# Substitutions in a minibinder against a Flavobacteriia sigma-70 factor

Target sequence: MTLENIILEAKKGKRNAQNAVIEVLWNKVYHYVYNKIRNEEEAEDIAIETFTKVFTKLKLYNEDFDFTTWVISIAHNTMIDHIRKSSKLNISIDDGRNLLEILEDHPSPEEHLILKQDNDTLIKAIAKLREPYQRIIELRYIEDKTYKEIAEELNLSLPNVKVRLLRAKQLLTEVMQNNI

Starting binder, 94 residues: STTLLAVLEIDEGFIVVILLDADGNLIITLVFNEDGEETIFIFRATRENGEVTVELVLNTDEEITEEQMEDFYDWVRDLAQKVFDIVEALRANQ

A model of the two together, with the target as the first chain:
Amino acid sequence: MTLENIILEAKKGKRNAQNAVIEVLWNKVYHYVYNKIRNEEEAEDIAIETFTKVFTKLKLYNEDFDFTTWVISIAHNTMIDHIRKSSKLNISIDDGRNLLEILEDHPSPEEHLILKQDNDTLIKAIAKLREPYQRIIELRYIEDKTYKEIAEELNLSLPNVKVRLLRAKQLLTEVMQNNI
Amino acid sequence: STTLLAVLEIDEGFIVVILLDADGNLIITLVFNEDGEETIFIFRATRENGEVTVELVLNTDEEITEEQMEDFYDWVRDLAQKVFDIVEALRANQ
């Protein structure tokens, strides 16, 4: 039975044809995801979800495109969605049970410490920061600007605002802890 | 073999994926999703003689400047240092 015939029958919802699609493409999808995620259980979960999406979206498949390439593009998008949805998931490494204690970030201990300071203490600490970190902290914590407002004022992308602010908060916390 | 160490949501629409490769290097992926647009940065971090070096593997932001990239290098270098310290400490208890 040809791959083209299997795809046609799978479009009709034929269960045996859908199973045949999985049998043909499982290893390619699984290894594509595993080569990027490197976790067997997650790669299996993503591969399963990929084929669920393939069959839901199969009526949208354009036969002018290579089917395997189309399935892999769905696998890629499914992997990225899985990464976004699995935030704060405790992913075990052989010895990595403590990894999350130092990589916890939002709301971070630094942000809680900064928000609890009175203004005089905060202003003195901010004055010790070098640019560009002083300015972004002022915008965020003194002027109460949003990320989008900061991005517009500093001519930065939202990703850059988020990363610079994370760095600035780390430095500010170090200044406040060393002010003893 | 390559090991997945962590998947962290740092902020809304900001995810970090941390892998340990077979050579003991870190692959650190930053994924941003803002207003339906996806931006991806992939870094490789290596530690030799106690010094962490971070190199860019992939950047999908075509307009980012060198000055703006320093924010990413600085943050990723600090993160990589902490992750290397954790991995080394856990292996020393073996």

The target sequence comes from a Flavobacteriia DNA-directed RNA polymerase sigma-70 factor. All structures and binding effects here are predicted by computation rather than measured at the bench.

The site is mostly helical. Binder strand 1 and the end of helix 1 cover a hydrophobic stretch formed by target I91, I93, L99, I102 and L103. Binder F14, F32, F72 and W75 gather around target V163, while binder E34 and D71 form salt bridges with nearby target K162 and R164. Each variant is built on and compared with the current lead, initially the starting design.

## E12->R, D35->I, L79->K

The loop substitutions E12->R and D35->I, combined with L79->K in helix 1, are expected to hurt binding and are not kept.

In the lead, E12 makes a backbone hydrogen bond with target K162, D35 pairs with target K148, and L79 rests against target L103. The variant cannot be placed reliably, so its contacts are unknown. Plausible costs include a positive charge near a target lysine, a lost salt bridge and a charged side chain on a hydrophobic surface.

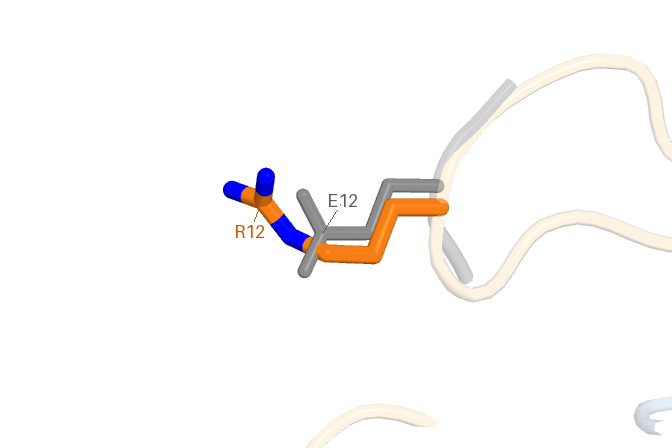
E12->R with the variant overlaid on the earlier pose and no target residue near enough to draw; close-ups show old side chains in gray, new ones in orange and target residues in blue. The close-ups each come from a single predicted structure, whose polar contacts are dashed; only those that persist from model to model count as bonds in the text.

## D71->R

With D71->R alone in helix 1, the variant is predicted to bind more weakly, and D71 stays.

The aspartate hydrogen-bonds to target N160 and forms a salt bridge with target R164. No dependable pose emerges for the arginine variant, but charge reversal probably turns that attraction into repulsion.

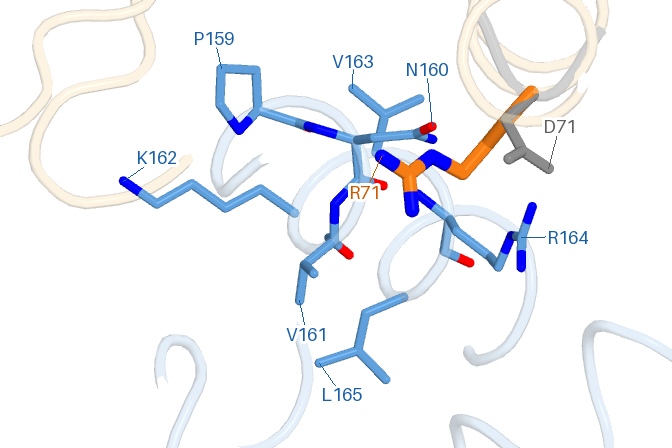
D71->R overlaid on the earlier pose, beside target P159 through L165, including N160 and R164.

## E9->Q, F32->P

Pairing E9->Q in strand 1 with F32->P in strand 3 gives a variant that underperforms in silico, so the lead is unchanged.

E9 has no consistent target partner in the lead, whereas F32 lies against target P159 and V163. The variant's placement is uncertain. Proline removes both the aromatic ring and a backbone NH available for strand pairing, making it the likelier cause, although the pair is tested together.

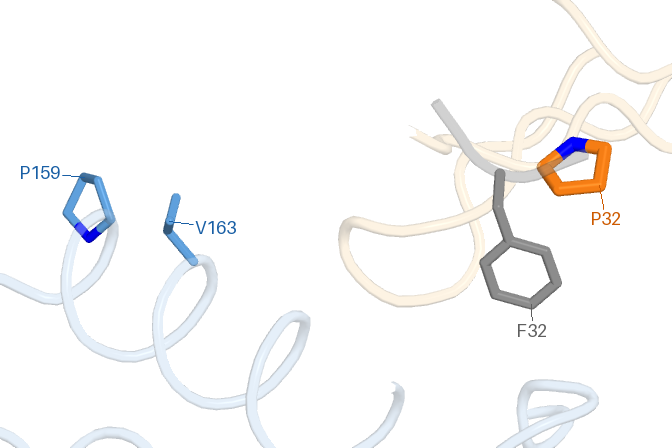
F32->P with target P159 and V163.

## I10->L, K82->R, I86->V

I10->L in strand 1, with K82->R and I86->V in helix 1, comes out about level in the prediction and is not carried forward.

L10 still meets target L166, and V86 still meets target L99 and I102. Where K82 lies against target I102, R82 only grazes target I102 and Q170. The binder shifts and its L4 loses target I91. These conservative substitutions largely preserve side-chain chemistry, which may explain the even result.

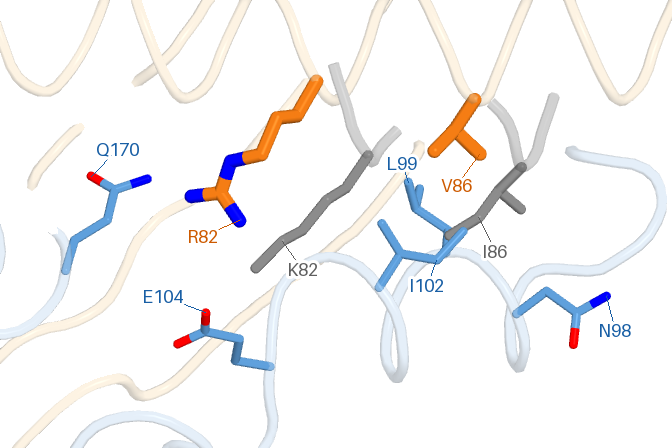
I86->V and K82->R with target N98, L99, I102, E104 and Q170.

## I64->T

The loop substitution I64->T leaves predicted binding about the same, and the starting design remains the lead.

I64 has no lasting target contact, while the smaller, polar T64 brushes target S157. Elsewhere, binder F41 gains target P159 and binder L5 loses target I93, changes that may offset each other.

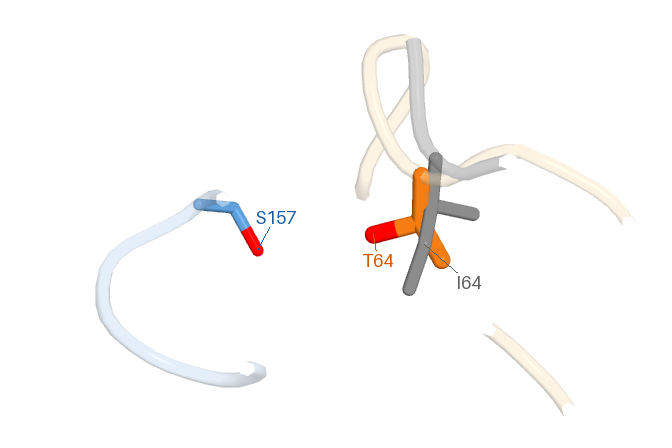
I64->T near target S157, with the old binder overlaid on the new pose.

## E9->H, D11->T, I15->T, E34->M

This variant carries E9->H and D11->T in strand 1, I15->T in strand 2 and E34->M in strand 3. It comes out behind in the prediction and is dropped.

In the lead, D11 hydrogen-bonds to target Y147, I15 lies along target R84, and E34 touches target L158 while pairing with target K162. E9 has no steady partner. Methionine cannot keep the salt bridge, and the threonines may fit less well, but without a trustworthy pose these remain inferences.

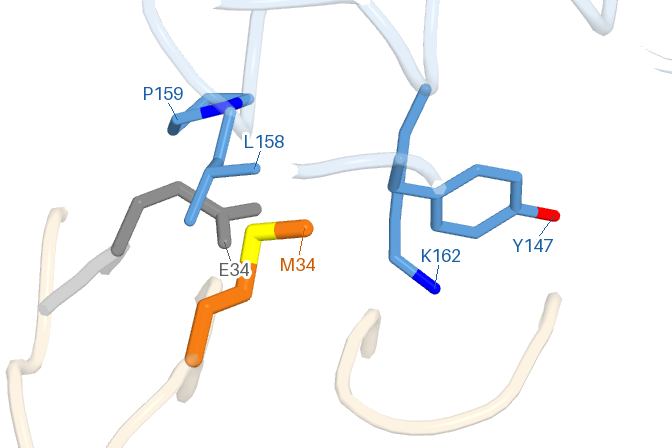
E34->M with target Y147, L158, P159 and K162.

## T3->V, L4->S, R91->I

Together, T3->V and L4->S in strand 1 and R91->I in helix 1 are expected to help. This variant becomes the current lead.

V3 gains a glancing contact with target N90. S4 only skims target N90 and I91, where L4 sat against the latter. Binder position 91 has no steady contact before or after. The pose shifts, separating binder L5 from target I93 and binder I15 from target R84. The contacts do not explain the gain.

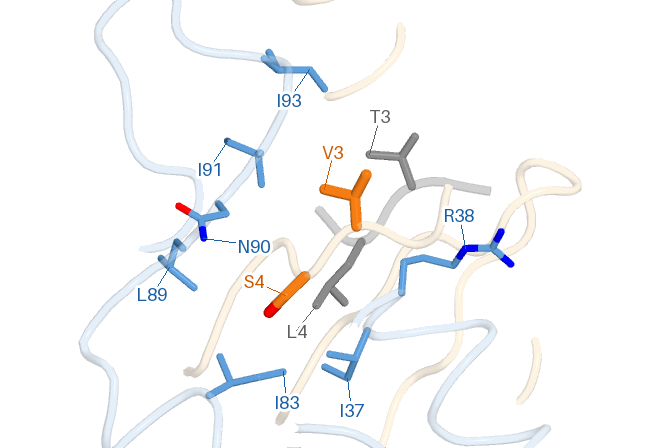
L4->S and T3->V with target residues including L89, N90, I91 and I93.

## A6->W, V17->T, L19->E, I86->V

With A6->W in strand 1, V17->T and L19->E in strand 2, and I86->V in helix 1, the binder is predicted to bind more tightly. All four are kept.

W6 offers target L99 a larger surface than alanine does. T17 retains target I80 and adds a hydrogen bond to target H76. E19 replaces leucine's faint contacts at target M79 and I83 with a hydrogen bond to target Y32 and a salt bridge to target K36. V86 keeps target L99 and I102 but loses L103.

In the shifted pose, binder L5, V7 and V31 gain target I93, I80 and N77, respectively. Better polar pairing along strand 2 may contribute, though no substitution is isolated.

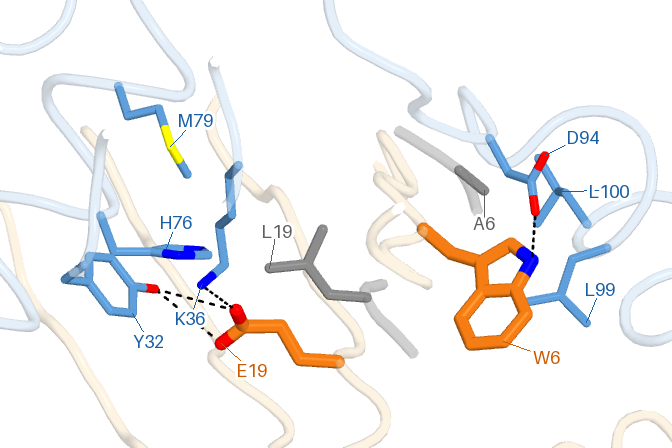
A6->W and L19->E with target residues including Y32, K36, L99 and L100.

## S4->L, T29->Y, W75->S

S4->L restores the original strand 1 residue, alongside T29->Y in strand 3 and W75->S in helix 1. The variant outperforms the current lead in silico and replaces it.

L4 lightly touches target K36, I91 and I93, where S4 has no steady partner. Y29, like threonine, lies against target H76. S75 gives up tryptophan's contact with target V163, keeps target L166 and gains a backbone hydrogen bond with target Q170.

The binder moves, and its T2 now hydrogen-bonds to target K36. Binder L8, I10 and T17 lose target L100, L166 and I80, respectively, and binder E9 nears the similarly charged target D105. A smaller residue at 75 may let the helix settle differently, but the gain belongs to the combination.

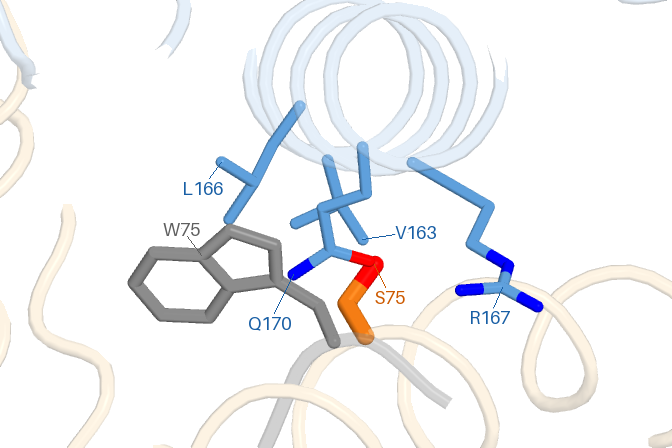
W75->S with target V163, L166, R167 and Q170.

## E19->G, Y29->T, S75->Y

Combining E19->G in strand 2, Y29->T in strand 3 and S75->Y in helix 1 is expected to hurt severely. None is kept.

G19 loses the hydrogen bond and packing with target Y32, and glycine may also loosen the strand. T29 leaves target H76 and only brushes target N77. Y75 reaches target V163 as well as L166, but lacks the backbone hydrogen bond with target Q170. Binder T2 also loses a hydrogen bond to target K36. New helix contacts at target L156 and N160 apparently fail to compensate.

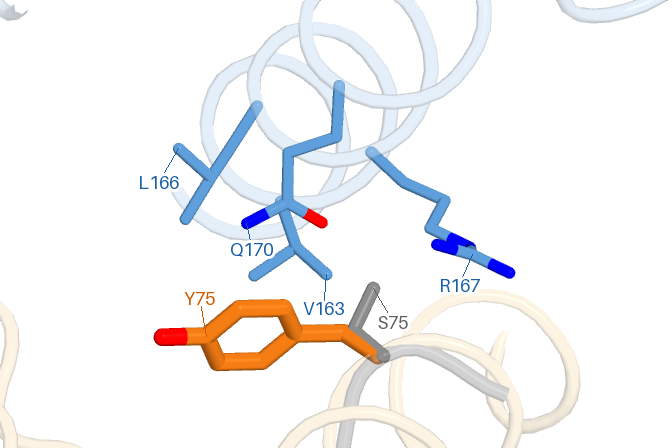
S75->Y with target V163, L166, R167 and Q170.

## Y29->T, T60->S, F72->T, D74->Y

Y29->T in strand 3, T60->S in a loop, and F72->T and D74->Y in helix 1 come out behind in the prediction. The lead stands.

T29 and T72 still meet target H76 and V163, respectively, with smaller side chains. Position 60 trades a faint contact with target W70 for one with target L60. Y74 scarcely reaches target R167, against which D74 rests. The pose shifts, with contacts gained and lost elsewhere. Losing two aromatic surfaces and an acid beside an arginine could account for the decline.

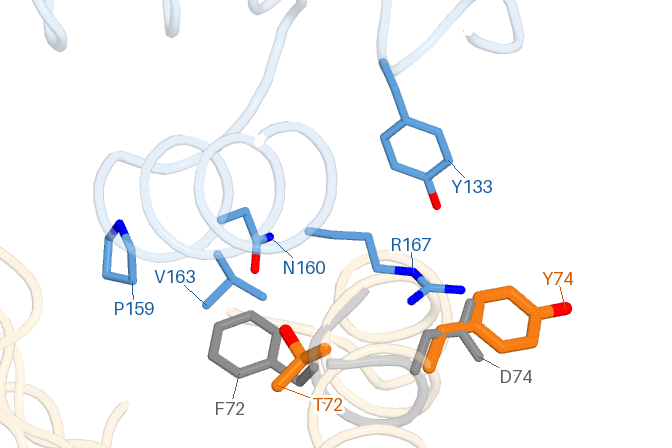
F72->T and D74->Y with target Y133, P159, N160, V163 and R167.

## V57->L, I64->T

V57->L in strand 5, together with the loop substitution I64->T, comes out ahead in the prediction. Both enter the lead.

Position 57 grazes target F65 and T69 before and after, while position 64 moves its light contact from target N160 to S157. Elsewhere, binder E38 gains a hydrogen bond to target N77 and binder Q68 gains one to the backbone of target N155. Binder E9 moves away from target D105, though some helix packing is lost.

The benefit may therefore be indirect. I64->T alone is neutral on the starting design, but the background differs here, so V57->L cannot take sole credit.

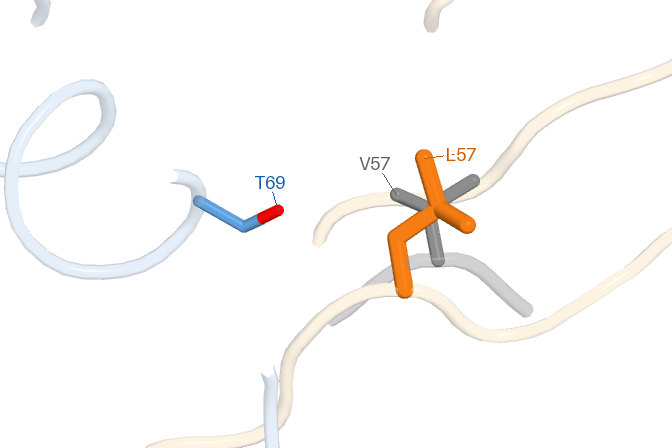
V57->L with target T69.

## Y29->L, I42->L

With Y29->L in strand 3 and I42->L in strand 4, the variant is predicted to bind far more weakly and is discarded.

L29 still meets target H76, but L42 loses isoleucine's contact with target S73 and only skims target T69. Binder L5 loses target I93, and binder Q68 loses its hydrogen bond to target N155. Leucine may be a poor substitute for a flat ring against histidine, for a strand-favoring β-branched residue, or for both.

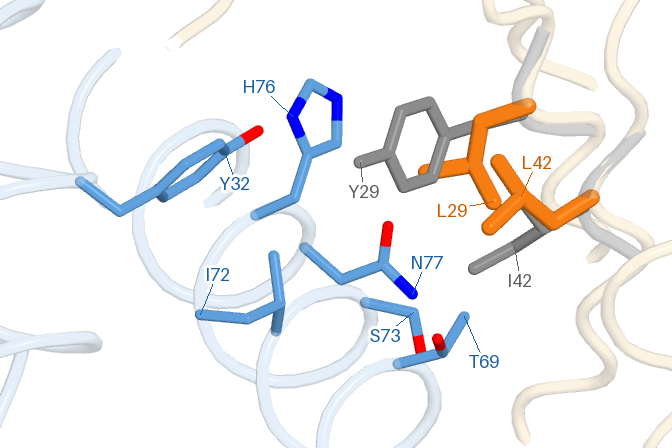
Y29->L and I42->L with target Y32, T69, I72, S73, H76 and N77.

## Q68->L

The single helix 1 substitution Q68->L outperforms the current lead in silico and is carried forward.

Leucine gives up glutamine's hydrogen bond to the backbone of target N155, keeps target L156 and adds packing against target N160. Binder T64 now hydrogen-bonds to that asparagine as binder F72 loses contact with it. Binder S75 regains target L166 and its backbone hydrogen bond with target Q170. A nonpolar fit beside target L156, with these adjustments, seems worth more than the lost bond.

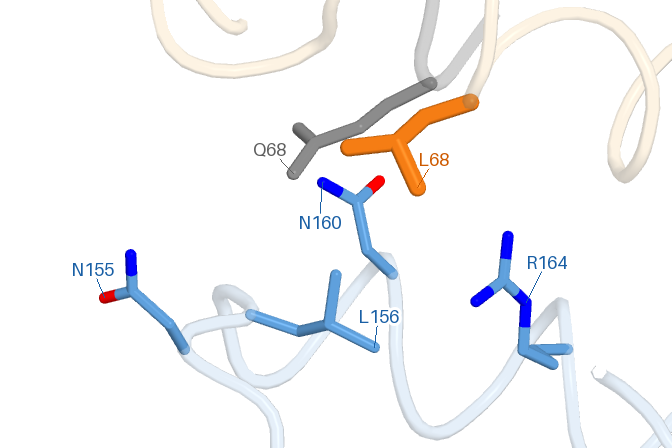
Q68->L with target N155, L156, N160 and R164.

## E38->H, L58->Y, S75->Y

E38->H in strand 4, L58->Y in strand 5 and S75->Y in helix 1 come out far behind in the prediction and are not kept.

H38 retains a hydrogen bond to target N77 and turns a like-charge approach to target D81 into another, but loses the salt bridge with target K57. Y58 keeps target F65 and W70, hydrogen-bonds to the latter and adds target T69 and S73. Y75 keeps target L166 but again loses the backbone hydrogen bond with target Q170. Binder T2, V31 and D78 also lose contacts, while binder F14 and E19 gain some.

Both variants containing S75->Y fall far behind, which casts suspicion on bulk there without isolating it.

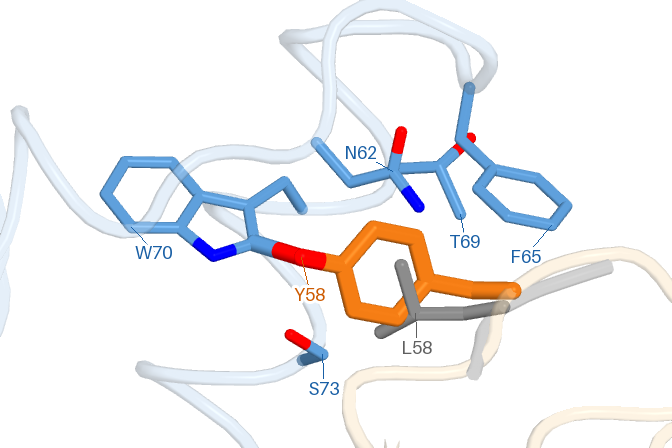
L58->Y with target N62, F65, T69, W70 and S73.

## The final design

The best design overall is the lead produced by Q68->L: STVLLWVLEIDEGFIVTIELDADGNLIIYLVFNEDGEETIFIFRATRENGEVTVELLLNTDEETTEELMEDFYDSVRDLAQKVFDVVEALIANQ

It carries T3->V, A6->W, V17->T, L19->E, T29->Y, V57->L, I64->T, Q68->L, W75->S, I86->V and R91->I. It is predicted to bind far more tightly than the start, with a confidently modelled interface.

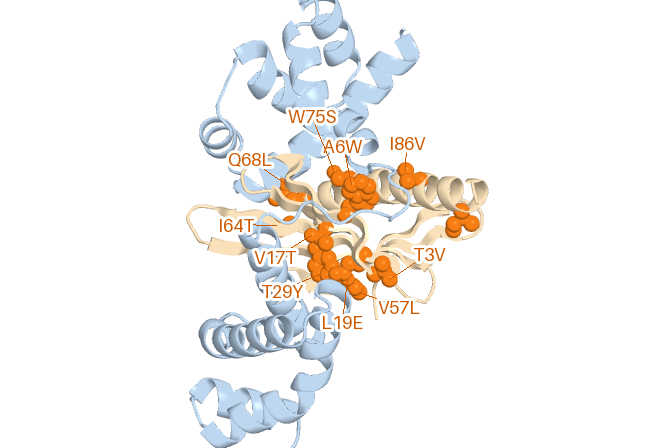
The whole final complex, with the target in pale blue, the binder in pale orange and side chains that differ from the start as orange spheres.

## What this target wants from a binder

Around target L156 to Q170, the predictions favor hydrophobic packing bordered by acids. Binder I10, F14, F32, L68 and F72 supply the packing, while binder E34 and D71 pair with target K162 and R164. Single substitutions support leucine over glutamine at 68 and aspartate over arginine at 71. Serine at 75 also appears favorable, though only from combined changes.

Target L99 to L103 is covered by nonpolar binder W6, L8, L79 and V86. The more polar face at target Y32, S73, H76 and N77 is matched by hydrogen-bonding binder T17, E19 and E38, aromatic Y29 and β-branched I42. These preferences rest on modelled contacts and grouped substitutions.

The predictions argue against reversing the charge at binder position 71. Less directly, they disfavor proline at 32, lysine at 79, tyrosine at 75, and removing the rings at 29 and 72 or the acids that face target lysines and arginines.